Designing a small binder against succinate dehydrogenase assembly factor 2

The chemical problem at this site was to cover a surface that mixes greasy side chains with amides, acids and exposed backbone, spread over helices and loops. Burying nonpolar groups generally helps binding, whereas burying polar ones without a partner carries a cost. The target was succinate dehydrogenase assembly factor 2 from unclassified Zetaproteobacteria, or possibly one domain of it. All structures and binding outcomes here were computed predictions, and none was measured experimentally.

Target sequence: MSMTESPEQALQLRRLRYRLQRLGMLELEEWLGRLEPAISRGDPPVIEAAQQLMQMQTPQLLAMMHDELQLPDVLRPWLQVKA

The binder began as this 94-residue helical protein: MPRRYSREEARRIYRRTTEKAARGEDEDYIVMYKAGLRVARRHNPEMYEELRRVRSSEDFARVMRRYEGRIDLREVVSYAEEFRRRLRRYLRAQ

Backbone model:
């Protein structure tokens, strides 16, 4: 099952997580860490959705984590927080 | 819970907070975005889809201005107040 990690998206995610860590957004940073295995798996629809999500601003990301903004369907298995 | 704002107060707060968000004040942007989503999800699917596509605070402000006459501003301002309290607790806990 292991697939070659997408270098561009993996790098983009690490940059975003680093920025959030510097801002003190530790829960959001940890939540986005769940995208690491999703990107590593390399499923094209998942990669596309993850790329769109990684271009969002903090309000959109927080809204998704807090279930105020709907997650892309393909990302639910990775990012949906169980209530 | 029940709103505490008159329609006039809510409009003033809505406009002021939207303008602060547009200028890059992160707390105002975060809480108004979430409040807008909450109200839009229930009452205005068109607005919800526009908010989903927002990628800058300027675009956010344009959407909020477009829908100012088409949503319950008292409800938005009430949710924003609730979300601001939650956000401040969250940031203190980090």
């Amino acid at each position: 099952m292991s697939m070659t990690e997408s270098p561009e998206q993996a790098l983009q995610l690490r940059r975003l997580r680093y920025r959030l860590q510097r801002l003190g957004m530790l829960e959001l940073e940890e939540w986005l860490g769940r995208l690491e295995p999703a990107i590593s798996r390399g499923d094209p629809p998942v990669i596309e959705a993850a790329q769109q999500l990684m271009q969002m601003q903090t309000p959109q990301l927080l809204a998704m984590m807090h279930d105020e903004l709907q997650l892309p369907d393909v990302l639910r298995p990775w990012l949906q927080v169980k209530a | 819970m029940p709103r505490r704002y008159s329609r006039e107060e809510a409009r003033r707060i809505y406009r002021r907070t939207t303008e602060k968000a547009a200028r890059g004040e992160d707390e105002d942007y975060i809480v108004m975005y979430k409040a807008g989503l909450r109200v839009a999800r229930r009452h205005n699917p068109e607005m919800y889809e526009e908010l989903r596509r927002v990628r800058s605070s300027e675009d956010f402000a344009r959407v909020m201005r477009r829908y100012e006459g088409r949503i319950d501003l008292r409800e938005v301002v009430s949710y924003a107040e609730e979300f601001r309290r939650r956000l401040r607790r969250y940031l203190r806990a980090q």

Each variant was made from the running best, initially the starting design, and compared with it. Substitutions always refer to the binder.

Variant 1. R38Y replaced an arginine in the binder's second helix that formed a salt bridge with target E68. The calculation strongly disfavored it. No reliable bound arrangement emerged, so the tyrosine's contacts were unknown. Losing the charge pair may have mattered in this setting.

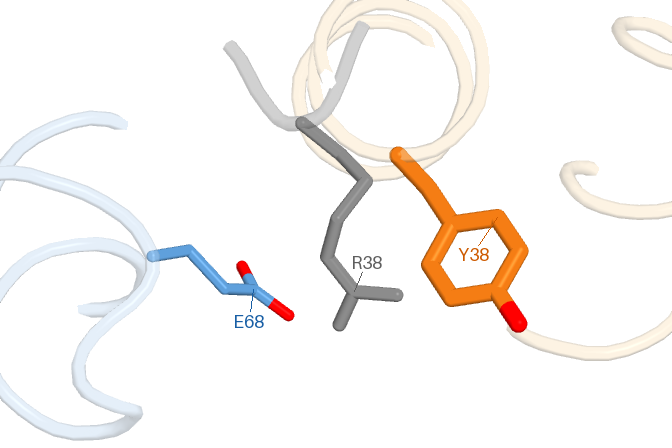
R38Y beside target E68, with the old side chain in gray, the new one in orange and target residues in blue. These views use one predicted model apiece and draw its polar contacts as dashes; the description keeps to bonds found in a majority of the models.

Variant 2. R38I exchanged the same arginine, the partner of target E68, for a branched hydrocarbon. It was predicted to bind worse, and the model could not place it with confidence. Like tyrosine, isoleucine removed a charge pair for which the starting design perhaps had no replacement.

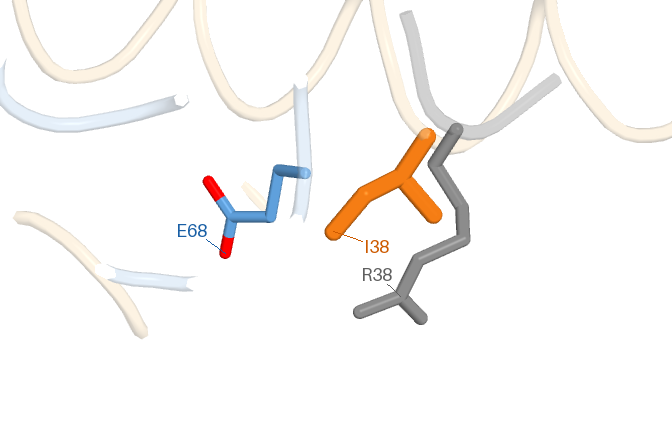
R38I beside target E68.

Variant 3. I30V shortened a second-helix residue resting on target P59 and L62, while V54H changed a loop residue that grazed target Q60. The pair was computed to be highly unfavorable. The docking became uncertain; thinner packing at position 30 or a poorly accommodated histidine could each have been responsible.

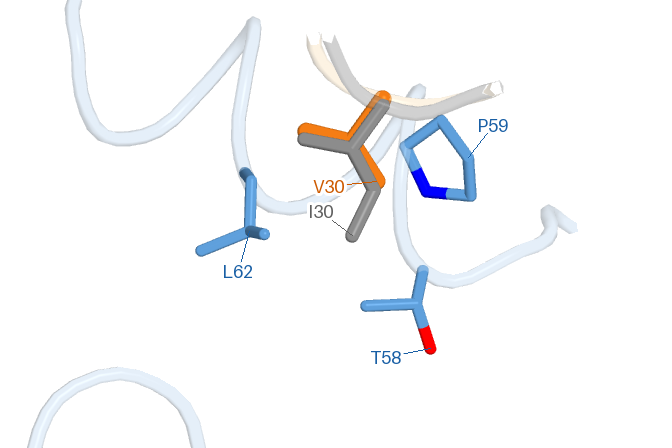
I30V near target T58, P59 and L62, with the variant superimposed on the earlier design's pose.

Variant 4. L91M altered a fifth-helix leucine lying against target M25, and Q94I replaced the terminal glutamine, which hydrogen-bonded to the backbone of target L26. Predicted binding was worse, with no dependable complex. Isoleucine cannot form side-chain hydrogen bonds and methionine is more flexible than leucine, but their effects could not be separated.

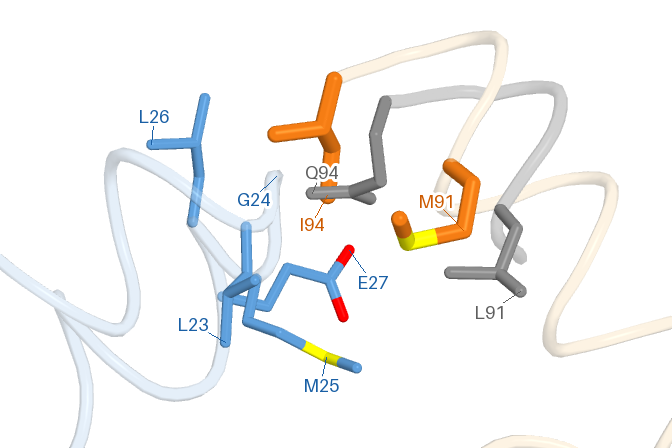
Q94I and L91M near target L23, G24, M25, L26 and E27.

Variant 5. Y33F removed the hydroxyl from a second-helix ring covering target P59, Q60 and A63, and L91F enlarged the binder's contact with target M25. This variant was predicted to bind far worse. Without a trustworthy structure, the cause remained open, although substitutions that looked conservative had proved poorly tolerated together.

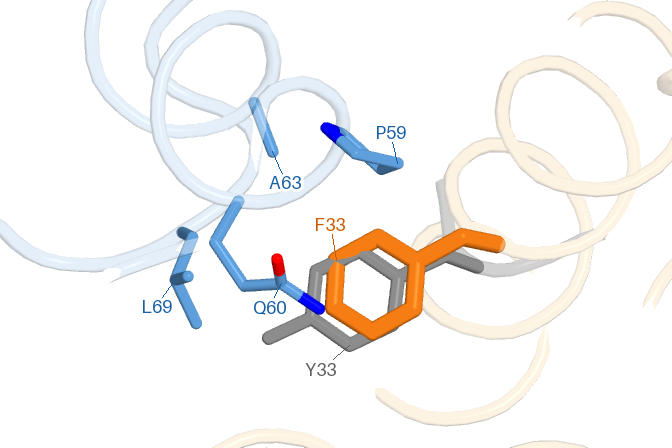
Y33F near target P59, Q60, A63 and L69.

Variant 6. K34L replaced a second-helix lysine that hydrogen-bonded to target H66. The calculation favored it, and it became the running best. The leucine settled against target A63, suggesting that nonpolar cover for this small methyl group was worth more than a hydrogen bond from a flexible lysine.

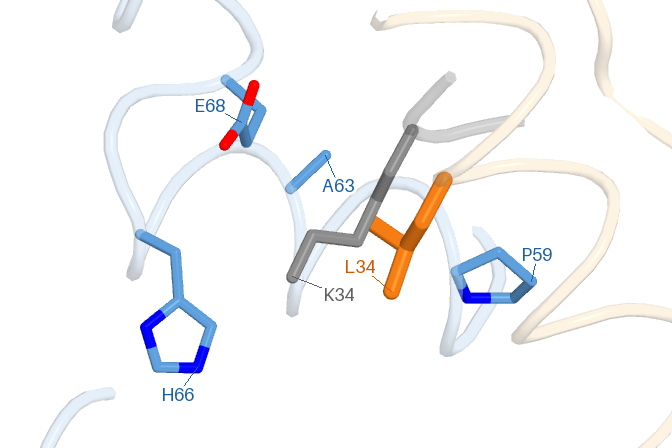
K34L among target P59, A63, H66 and E68.

Variant 7. Y90V removed a fifth-helix tyrosine that lay against target M25 and E27 and hydrogen-bonded to the backbone of target L26 and E27. It was computed to be favorable and was carried forward. Valine kept no persistent contact with the target, so the contacts did not explain the gain.

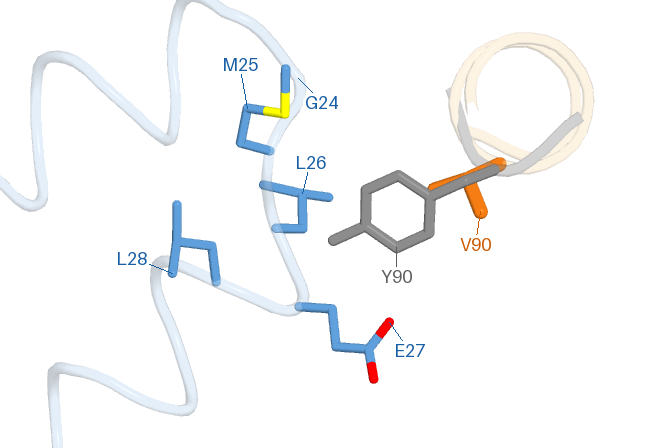
Y90V near target G24, M25, L26, E27 and L28.

Variant 8. L34H put histidine in place of the recently introduced leucine on target A63. The calculation disfavored it by a wide margin. Histidine still touched target A63 and also reached L62. Its rigid, polar ring probably suited these hydrocarbon surfaces poorly, a reminder that touching a patch differs from complementing it.

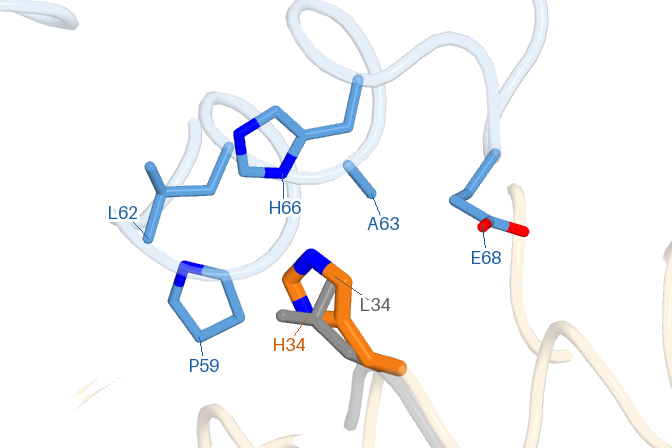
L34H among target P59, L62, A63, H66 and E68.

Variant 9. Y29K replaced a second-helix tyrosine that hydrogen-bonded to target Q57 and Q60 and leaned on Q57 and P59. Y48Q changed a third-helix tyrosine then only brushing target E68, L69 and Q70. Predicted binding was much worse, and no convincing arrangement was found. Losing the well-engaged binder Y29 was a plausible cause, though neither substitution was tested alone.

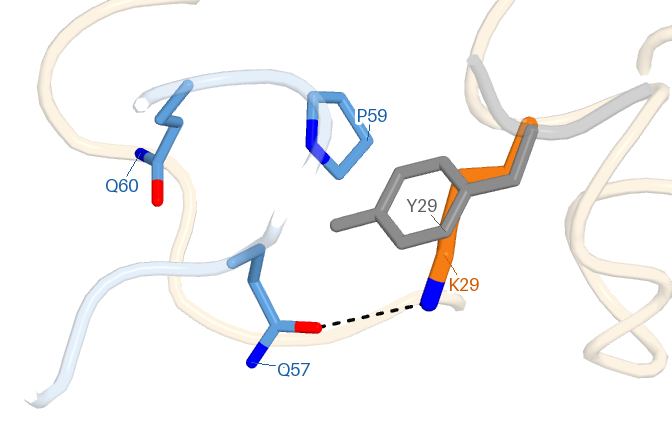
Y29K near target Q57, P59 and Q60.

Variant 10. Q94N shortened the binder's terminal residue, which now rested on target L26. The calculation was essentially indifferent, and glutamine stayed. Asparagine touched target G24 and L26 and hydrogen-bonded to the G24 backbone. Either amide apparently suited this exposed end of the interface.

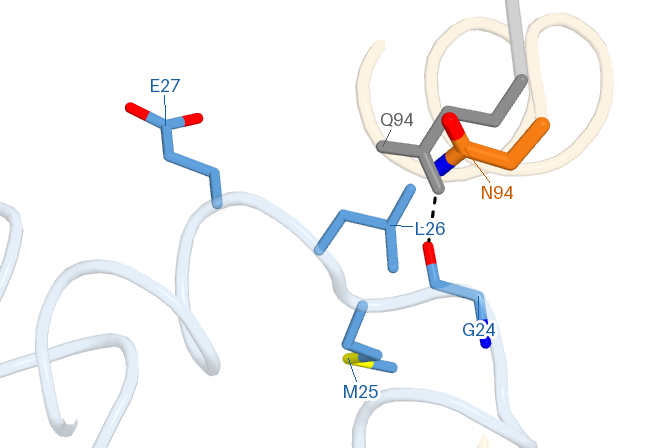
Q94N near target G24, M25, L26 and E27.

Variant 11. L37D introduced an acid where a second-helix leucine had nestled against target E68 and L69. This was computed to be very unfavorable, leaving the binder's placement uncertain. Aspartate likely both removed nonpolar packing and repelled the target's glutamate.

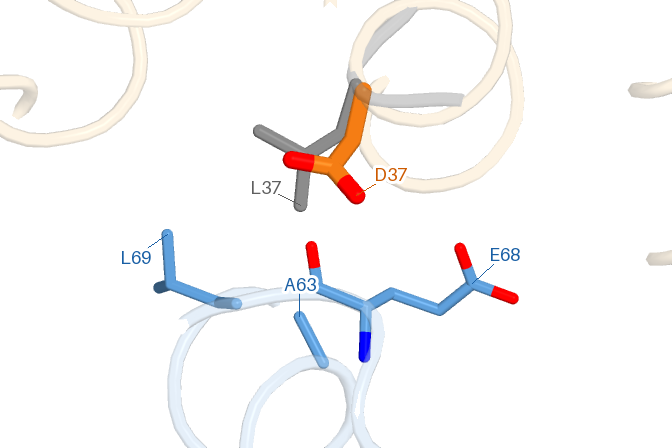
L37D near target A63, E68 and L69, with the variant superimposed on the earlier design's pose.

Variant 12. I30Y enlarged the isoleucine seated on target T58, P59 and L62. It was predicted to bind far worse. Tyrosine kept those neighbors and reached target M25, and some contacts appeared elsewhere, including binder L34 with target H66. However, binder Y29 lost its packing on target Q57 and its hydrogen bond to Q60. The larger ring may have pushed the helix out of its preferred seat.

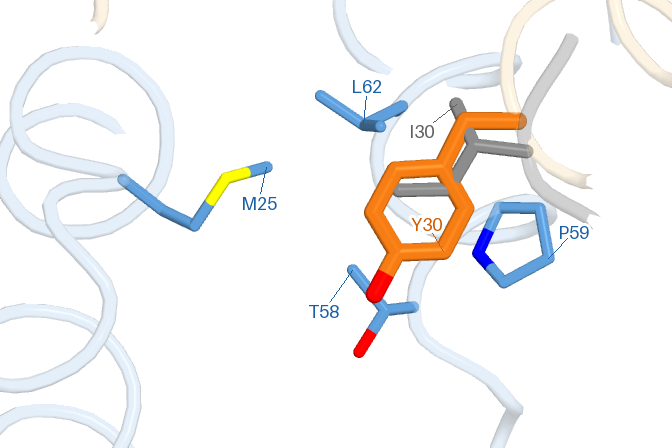
I30Y among target M25, T58, P59 and L62.

Variant 13. D26L replaced a second-helix aspartate that had no lasting target contact. Predicted binding was better, making this the running best. The new leucine met target L23, and binder Y48 gained a hydrogen bond to the backbone of target E68. Pairing two leucines probably extended the nonpolar interface into a previously unused spot.

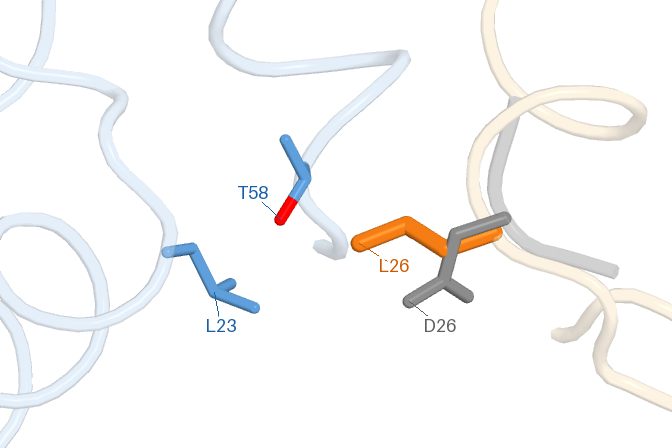
D26L near target L23 and T58.

Variant 14. R16E reversed a first-helix charge that made no consistent target contact, and R38F replaced the arginine paired with target E68. The calculation favored the combination, and both were kept. Binder E16 stayed clear of the target, while F38 lay against target E68 and binder R42 took up a salt bridge to that acid. Binder L34 also reached target L62, although binder R55 and S56 lost contacts with target M56 and Q57, respectively.

The handover to R42 may explain why phenylalanine was tolerated where tyrosine and isoleucine had fared poorly. The background had changed, however, and R16E came along too, so neither substitution could take sole credit.

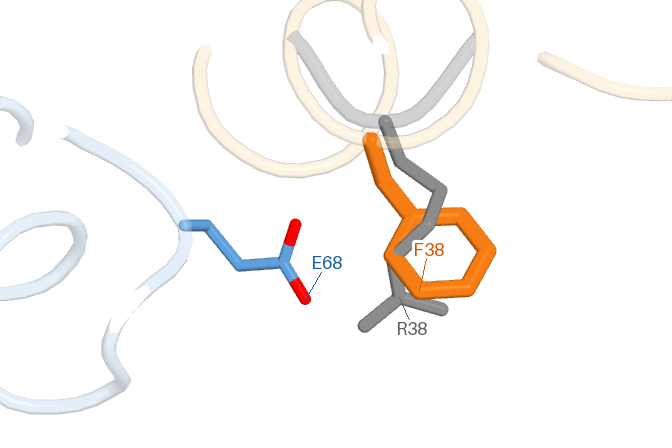
R38F beside target E68.

Variant 15. R52A trimmed a third-helix arginine lying on target L69, and V90R lengthened the valine that lacked a stable target contact. The variant was predicted to bind better and became the running best. Alanine only skimmed target L69, while binder R90 formed a salt bridge with target E27. That charge pair was an appealing explanation, but removing a bulky charged residue from beside a leucine could also have helped.

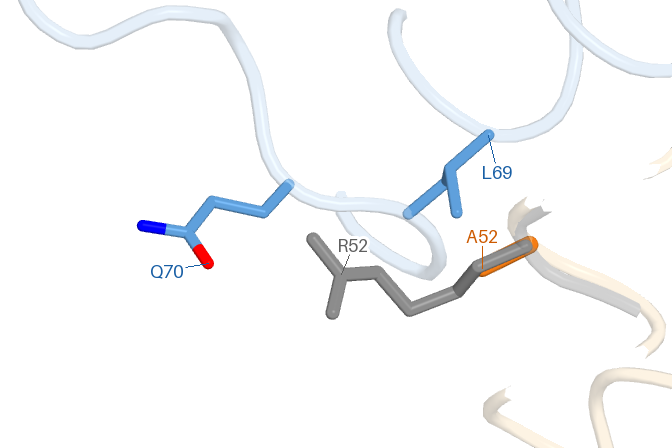
R52A near target L69 and Q70.

Variant 16. R55Y changed a loop arginine in only glancing contact with target M56 and Q57. The calculation heavily disfavored it. Tyrosine just brushed target Q57, while binder Q94 gained packing on target G24 and a hydrogen bond to the target L26 backbone. These contacts did not account for so large a decline.

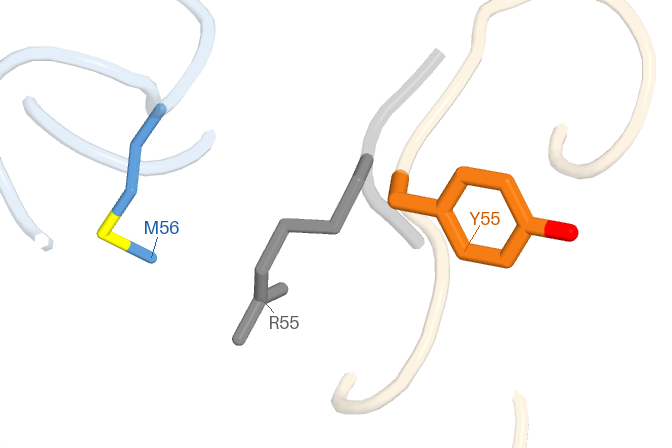
R55Y near target M56.

Variant 17. R42K replaced the second-helix arginine now paired with target E68, and Q94F put a ring at the terminus that touched target L26. The result was computed to be unfavorable. Phenylalanine remained on target L26, but lysine held no steady contact. Its shorter reach may have cost the salt bridge despite the conserved charge, though Q94F could also have contributed.

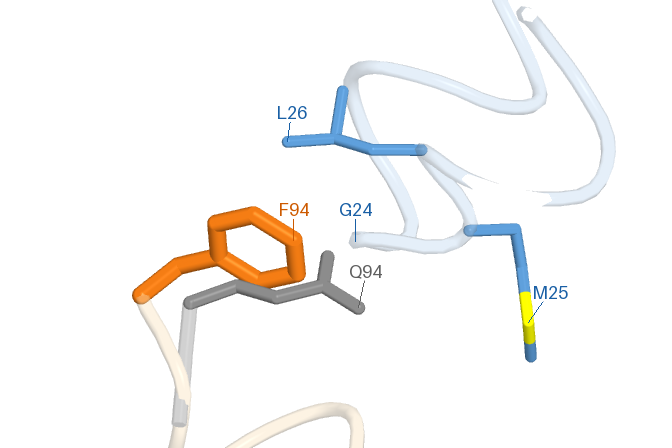
Q94F near target G24, M25 and L26.

Variant 18. R42N removed the charge facing target E68, and L87W enlarged a fifth-helix leucine resting on target M25. It was predicted to bind worse. Asparagine lost touch with the target, tryptophan spanned target M25 and L62, and binder R90 lost its salt bridge to target E27. The added packing apparently did not offset the lost charge pairs, although the substitutions were not separated.

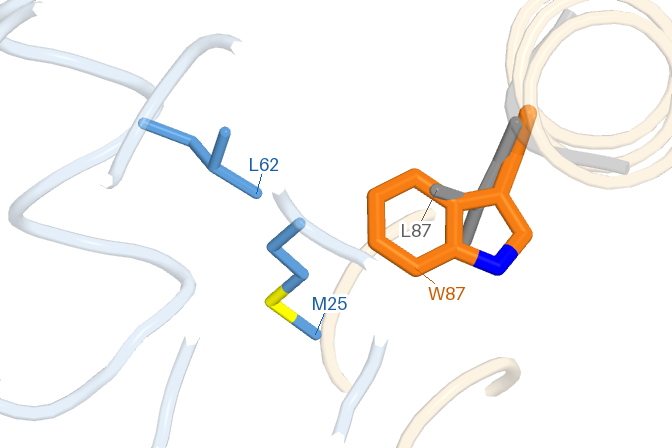
L87W near target M25 and L62.

The best design overall was variant 15, which carried R16E, D26L, K34L, R38F, R52A and Y90R relative to the start. It was predicted to bind far better than the starting design, with a confidently modelled interface.

Final sequence: MPRRYSREEARRIYRETTEKAARGELEDYIVMYLAGLFVARRHNPEMYEELARVRSSEDFARVMRRYEGRIDLREVVSYAEEFRRRLRRRLRAQ

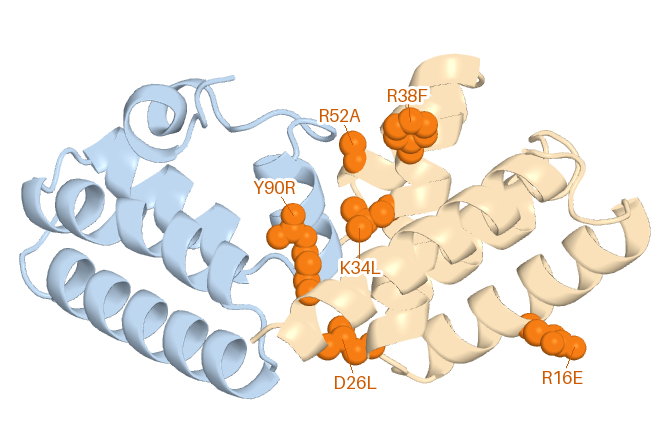
The whole final complex, with the target in pale blue, the binder in pale orange and side chains that differ from the start as orange spheres.

For this target, the predictions favored a nonpolar face on the binder's second helix, with medium-sized aliphatic side chains: L26 against target L23, I30 against target T58, P59 and L62, and L34 against target L62 and A63. Beside these, the favored design kept binder Y29 and Y33 over target P59 and its neighboring glutamines, with Y29 supplying hydrogen bonds.

Around target E68, the favored arrangement combined packing from binder L37 and F38, salt bridges from binder R41 and R42, and a hydrogen bond from binder Y48 to the target backbone. At the target's G24 to E27 stretch, it used leucines at binder positions 87 and 91, arginine at 90 facing target E27, and either amide at 94. Several of these preferences rested on paired substitutions and were correspondingly less certain.

The predictions argued against an acid at binder position 37, histidine at 34, tyrosine at 30 or 55, and giving up an arginine's salt bridge to target E68 without another taking its place. Overall, they favored side chains matched in size and polarity to the surface they covered, and extra contacts alone were a poor guide.